Student: The target is an antibiotic biosynthesis monooxygenase from a Chloroflexota bacterium, with this sequence: MEAARGKPGPITWCAPARALEKPVSELTVIAHITTDPSKTEQFIEIFSENLINVHEEAGCLHYTLHRNTEEPEKLVVVERWTSAEALAEHAVASHMNAMREKAAGMSLNTEVLKFAKIDAPGMPEKSNI

The starting binder is: QYLSLEEAKENAKSVITFMLKNSQDDPEFQKQLRKFKKLIEEGKFTEESYKEFKKLVAKYYPV

A model of the two together, with the target as the first chain:
């Protein structure tokens, strides 16, 4: 009857209050990094050493590093965060500070784009990256 | 995820030091970083200050 588990929040009698609430929105982040071509391998190693620390952040849902198959100095980080607040915590995390210090001077450009995923109903689990 | 205000101040100081060194081509970011540095130095840095500081860093350097 009741789906009940984890039954969060006020289901019902707060209709007006629900109309005023904004849902917490996940963020998808795509970060394009152009590395100095002479330092790409070092950058990848330093960045990769930190991946496990990022995955331990409570707000991290996805965080993977990708290399352009035709332009090996160009990388993409694909990220998913539970909220803008989670991304803000990530931005100031001590492991990020440490990684940035090690990688200083190894990239030429970073462009970061933020998205809200558009969900299609009925999609299988693999549509969640 | 739960920092005391003292831990938040120490983290903010560390982040500000790094970001000031590595953002010299962005005078607006430099100005904002110095604003938070001054709040810390003057004992006026609050939990709200840290919340806004985190948003600032995420705007400029979220990766």

Tutor: All structures and outcomes here are computed predictions, with no binding measured.

Student: What does F18Y+A58R do? Binder F18 rests against target R100 and E101, and binder A58 against target A88.

Tutor: It ranks far worse than the start, with no reliable pose. Arginine may crowd the spot alanine fits, but the swaps can't be judged separately.

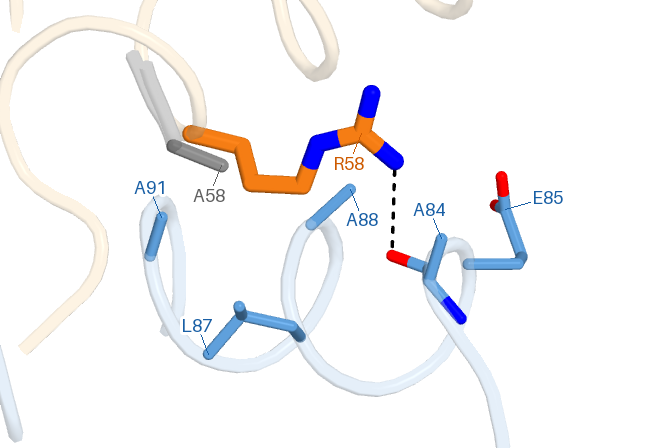
A58R near target L87, A88 and A91, with the old side chain gray, the new one orange and target residues blue. Dashes in these pictures mark polar contacts in a single prediction; some don't hold up in repeat predictions, and the text doesn't count them.

Student: And K54E? This helix 3 lysine lies against target A88 and V92 and forms a salt bridge with E89.

Tutor: It is predicted to impair binding severely. The binder finds no convincing placement, plausibly because the new negative charge repels E89.

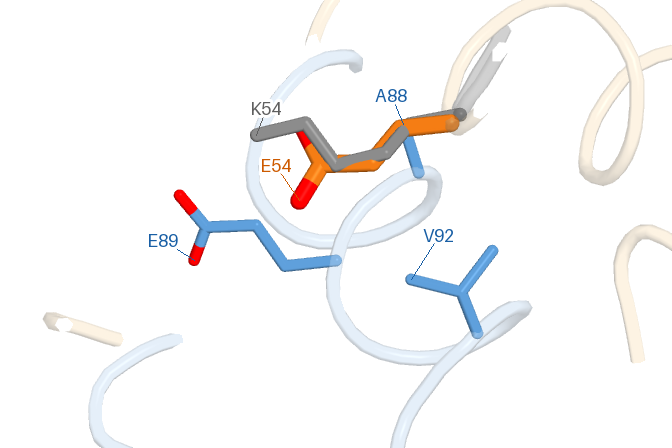
K54E with target A88, E89 and V92.

Student: What about K59Y, where the helix 3 lysine only grazes target K114?

Tutor: That ranks better and becomes the current lead. Tyrosine makes no lasting contact, so the cause is unclear; removing a positive charge near K114 might help.

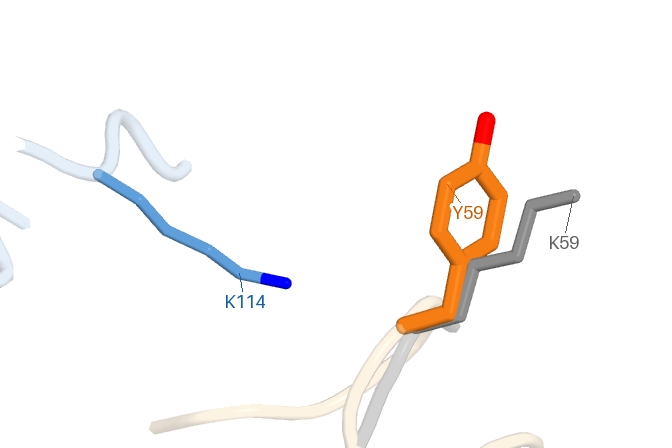
K59Y beside target K114.

Student: Next is S14R+V15I+F18L+K54S. In helix 1, S14 brushes target N97, V15 brushes V92 and N97, and F18 meets R100 and E101. K54 has its salt bridge.

Tutor: This is a poorer predicted binder than the current lead. I15 packs more firmly and R14 grazes target E101, but L18 loses R100 and S54 loses E89. Those losses may outweigh the gain.

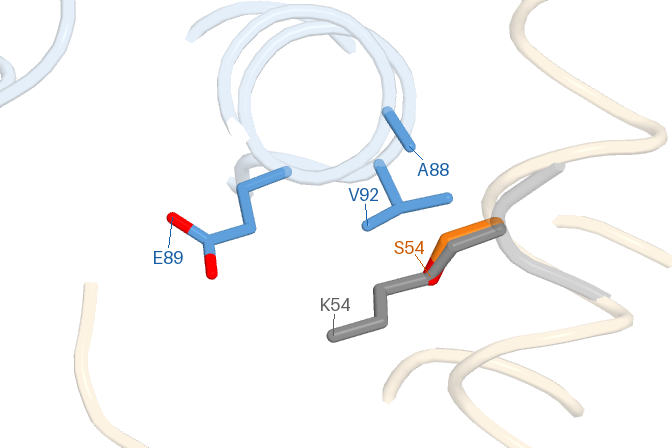
K54S with target A88, E89 and V92.

Student: How does Q1H+F53I+V57I+Y61Q fare? Q1 skims target E89, F53 contacts V92, and V57 contacts A91 and V92. In the binder's tail, Y61 lies on target R100 and hydrogen-bonds to it through its backbone.

Tutor: It ranks worse. I57 keeps its partners, but H1 and I53 have none, and Q61 retains only the backbone bond. Losing the aromatic packing is a plausible cause.

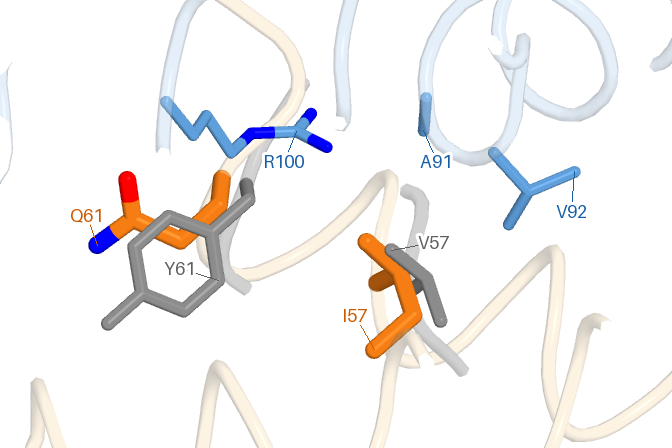
V57I and Y61Q with target A91, V92 and R100.

Student: What of I40L, in helix 2, with no regular target contact?

Tutor: It is predicted to be neutral, and the current lead stays. Leucine is similarly hydrophobic and also stays off the target.

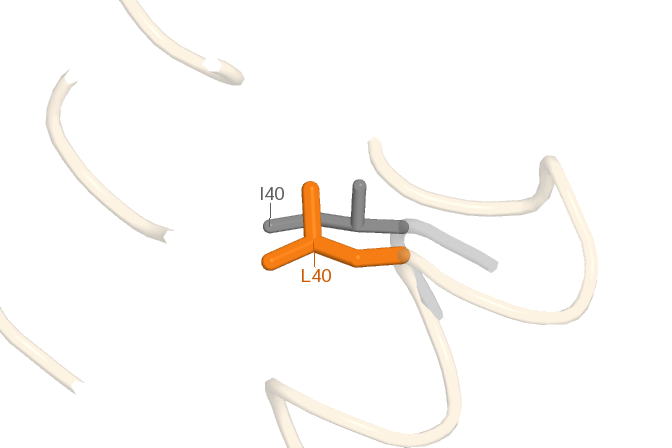
I40L, with no target residue close enough to draw.

Student: And Y61I, replacing the ring on target R100?

Tutor: The swap is predicted to be deleterious. Isoleucine keeps both the packing and the backbone bond, so the contacts don't explain it. A flat ring may suit arginine better.

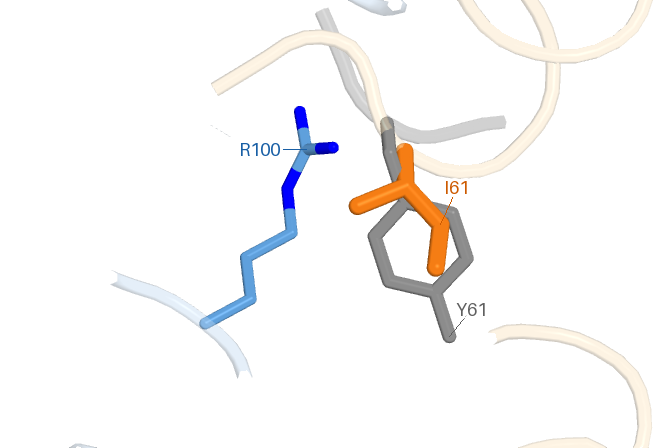
Y61I beside target R100.

Student: Consider S14D+F18I+K35R+I40L. S14 brushes target N97, F18 meets R100 and E101, and the helix 2 residues have no stable contacts.

Tutor: This candidate is predicted to improve binding and becomes the current lead. The pose shifts: D14 makes a backbone hydrogen bond with target N97, and I18 adds N97 to its partners. Binder V15 settles on V92 and N97, and binder N22 bonds to R100's backbone, though binder N11 loses its bond to N97. R35 merely grazes target I11, and L40 stays clear. Helix 1 probably sits better, but no single swap can be credited.

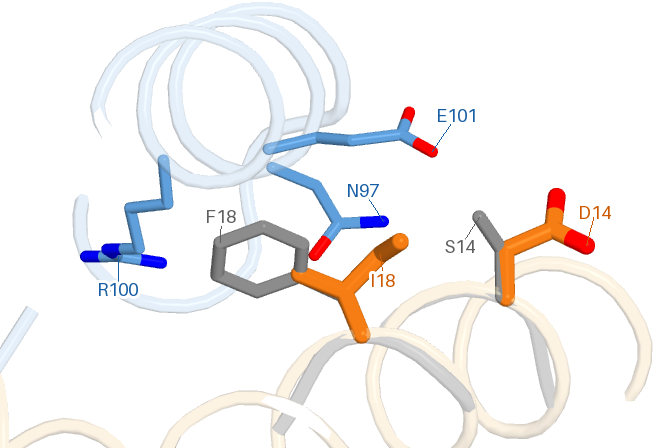
F18I and S14D with target N97, R100 and E101, the old binder laid onto the new pose.

Student: What happens with I18F+Y61A? I18 spans target N97, R100 and E101, while Y61 covers R100.

Tutor: It ranks worse. The pose moves, binder residues 14, 15 and 18 lose N97, and N22 loses its bond. A61 keeps only its backbone bond. Phenylalanine may unseat helix 1, though the missing tyrosine could also be responsible.

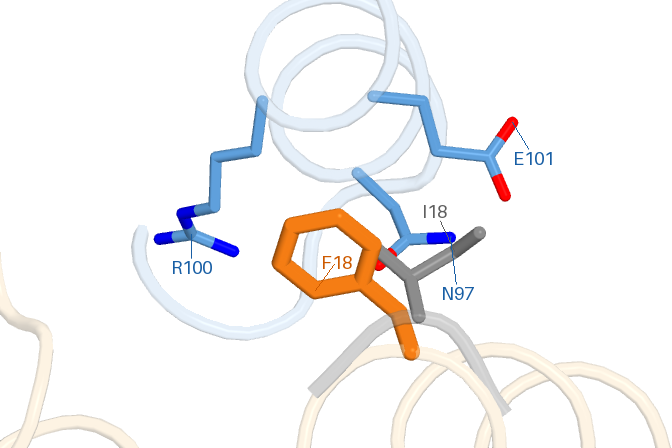
I18F with target N97, R100 and E101.

Student: And L56R+Y61F? L56 in helix 3 has no persistent target partner, and Y61 has R100.

Tutor: The pair is predicted to impair binding. In a shifted pose, F61 touches target R100 and T110 but lacks the backbone bond, while R56 finds no partner. Binder P62 trades packing on K114 for a backbone bond to H90. The tail may be less well seated.

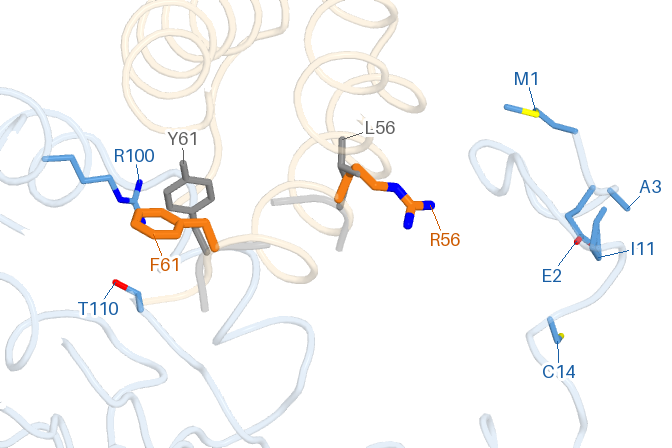
Y61F and L56R with target residues including I11, C14, R100 and T110.

Student: What does Y61F do alone at that R100 contact?

Tutor: It gives a poorer predicted binder. The backbone bond survives, but the ring no longer packs on R100. Binder N22 also loses its bond, and binder V63 loses target V77. A ring alone seems insufficient; tyrosine's hydroxyl may help position it.

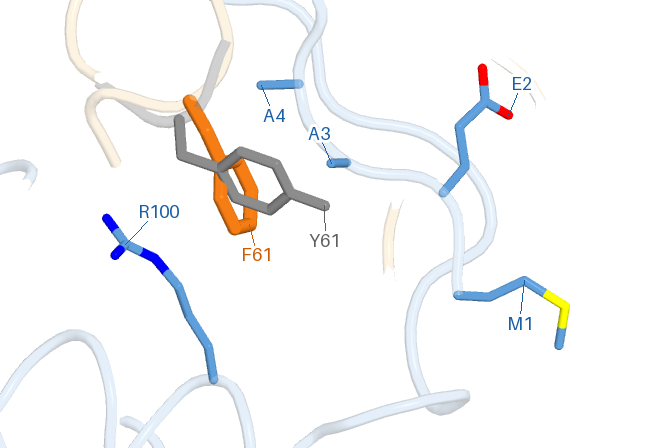
Y61F with target R100 and M1 through A4.

Student: Now Q1L+N11F+I18D+N22Q. Q1 grazes target A58, N11 and N22 bond to the backbones of target V92 and R100, and I18 spans N97, R100 and E101.

Tutor: It ranks far worse, without a trustworthy pose. Phenylalanine cannot make N11's side-chain bond, and aspartate brings negative charge toward E101. Either could destabilize the contact.

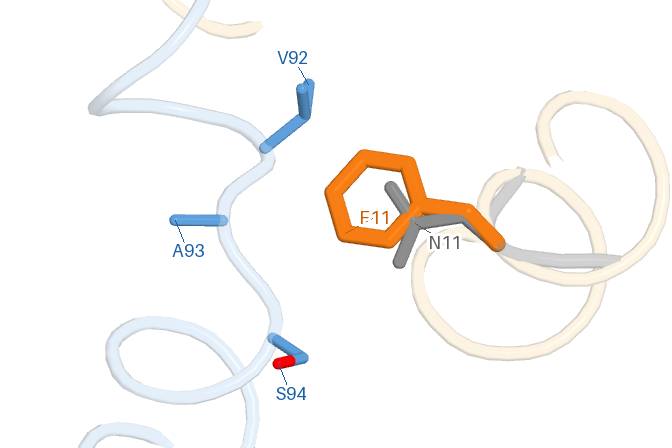
N11F with target V92, A93 and S94, the variant laid onto the earlier design's pose.

Student: How about N11P+Y59F? N11 bonds to target V92, and Y59 now rests on target W13.

Tutor: This is predicted to be strongly deleterious. Neither new residue holds a contact, and binder P62 loses K114, although binder Y2 gains E89. Proline may distort helix 1 besides removing the bond, but its share is uncertain.

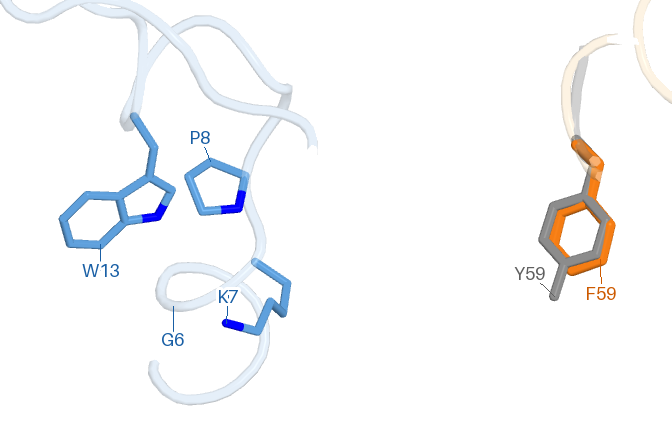
Y59F with target G6, K7, P8 and W13.

Student: And N11V+E28L? Alongside N11's bond to target V92, there is binder E28 lying against target K7.

Tutor: That ranks worse. V11 packs on V92 without the bond, and L28 loses K7. Both swaps remove polar groups that probably suited their partners.

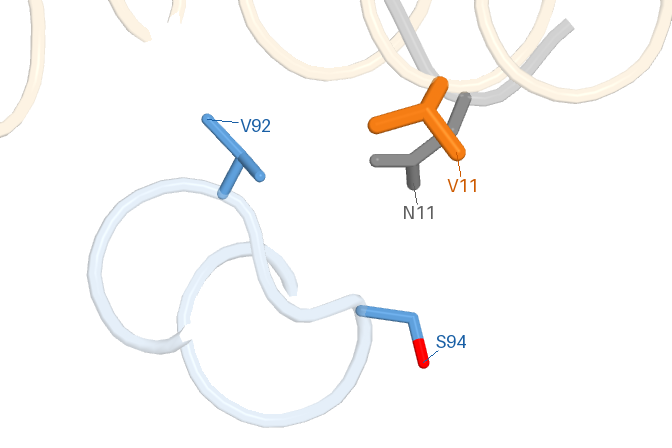
N11V with target V92 and S94.

Student: What about V63I? The binder's terminal valine sits against target A31, F47 and V77, with a backbone bond to H90.

Tutor: It ranks about the same and isn't kept. Isoleucine loses V77 but adds target I33, T110 and V112, plus a backbone bond to the target's own Y63. This hydrophobic pocket apparently accepts either side chain.

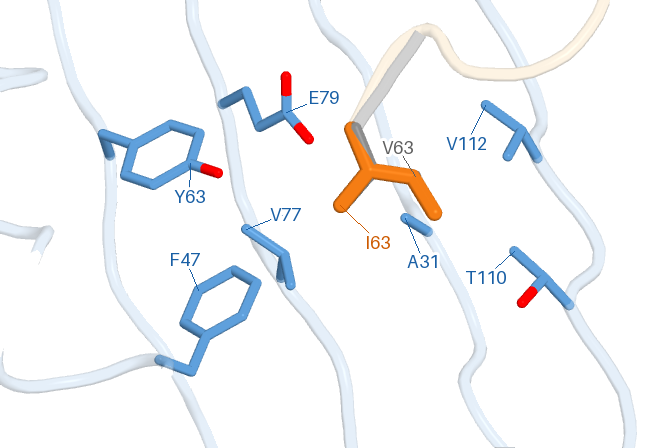
Binder V63I with target residues including A31, F47, V77, T110 and V112.

Student: Next is M19S+K54A. M19 leans on target R100. K54 contacts A88 and V92 and now forms salt bridges with E85 and E89.

Tutor: This is a better predicted binder and becomes the current lead. A54 keeps A88 and V92, and binder Y50 gains V92. Yet the salt bridges go, S19 makes no regular contact, Y61 loses its backbone bond, and P62 loses L87 and K114. Smaller side chains may let the helices fit more snugly, though neither swap is isolated. The salt bridges look dispensable, so K54E's problem was more likely repulsion.

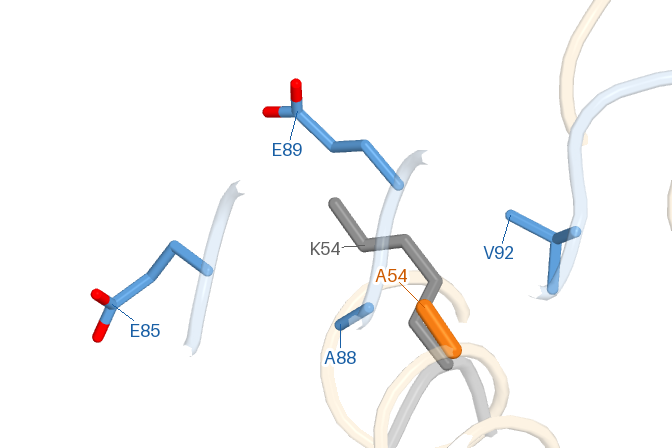
K54A with target E85, A88, E89 and V92.

Student: What does Q1R+D14H+I18Q+V63W give? Q1 has no stable partner, D14 bonds to target N97, I18 contacts N97 and E101, and V63 occupies the pocket.

Tutor: It is predicted to impair binding greatly. R1 stays free, H14 packs on N97, and Q18 bonds to that residue's backbone, but binder V15 and N22 lose their contacts. W63 reaches target F43 and M99 while losing A31, V77 and H90. Tryptophan's bulk or the helix 1 swaps may displace the binder.

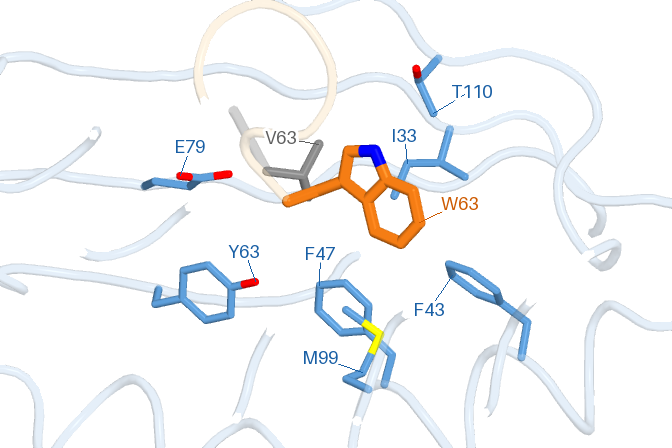
Binder V63W with target residues including I33, F43, F47, M99 and T110.

Student: And A58Q, at the helix 3 contact with target A88?

Tutor: It is predicted to be neutral, leaving the current lead in place. Glutamine adds packing on target L87 and A91 and a hydrogen bond to K114. The cost of ordering a flexible side chain may cancel those gains.

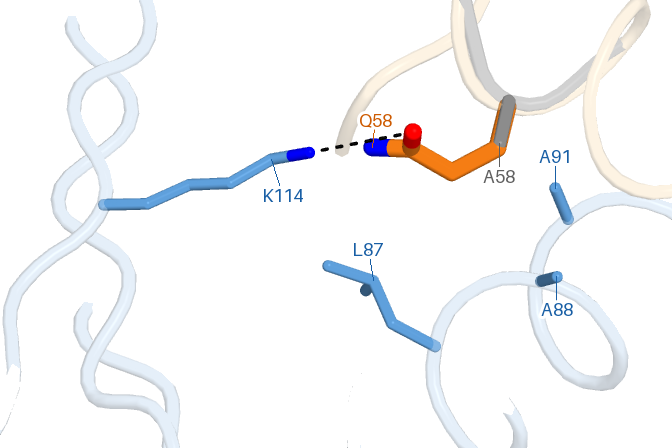
A58Q with target L87, A88, A91 and K114, the old binder laid onto the new pose.

Student: What about V15H+A54Y+Y61D+V63N? V15 meets target V92 and N97, A54 meets A88 and V92, Y61 lies on R100, and V63 fills the pocket.

Tutor: It ranks far worse, and no dependable pose emerges. Polar residues replace hydrophobic contacts, and a large ring replaces alanine. Any of these could contribute.

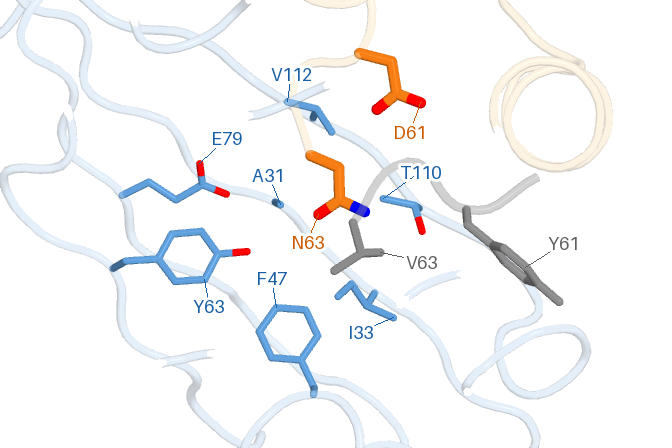
Binder V63N and Y61D with target residues including A31, I33, F47, T110 and V112.

Student: Which design is best overall?

Tutor: The one carrying S14D+F18I+M19S+K35R+I40L+K54A+K59Y. It ranks far better than the start and has a confidently predicted interface: QYLSLEEAKENAKDVITISLKNSQDDPEFQKQLRRFKKLLEEGKFTEESYKEFAKLVAYYYPV

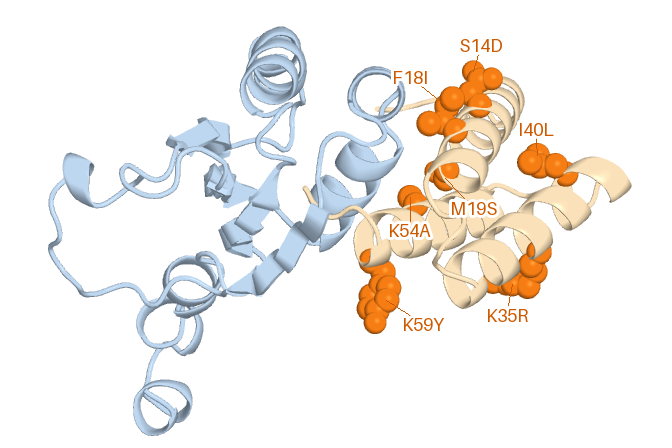
The final complex, with the target pale blue, the binder pale orange and side chains changed from the start as orange spheres.

Student: So what does this target want from a binder?

Tutor: The predictions favor hydrophobic cover for target A88, A91 and V92, supplied by binder V15, Y50, F53, A54, V57 and A58. Along helix 1, they favor asparagines at 11 and 22 bonding to the target backbone, with D14 and I18 against target N97, although that evidence comes from combined swaps. Tyrosine at 59 is preferred to lysine, for unclear reasons.

In the tail, they favor tyrosine at 61 on target R100, with P62 against V112 and valine or isoleucine at 63 in the pocket by A31 and F47.

They argue against negative charge at 54 and against replacing Y61, even with phenylalanine. More tentatively, they disfavor replacing N11 or putting a very bulky or polar residue at 63. Extra contacts alone do not ensure better predicted binding.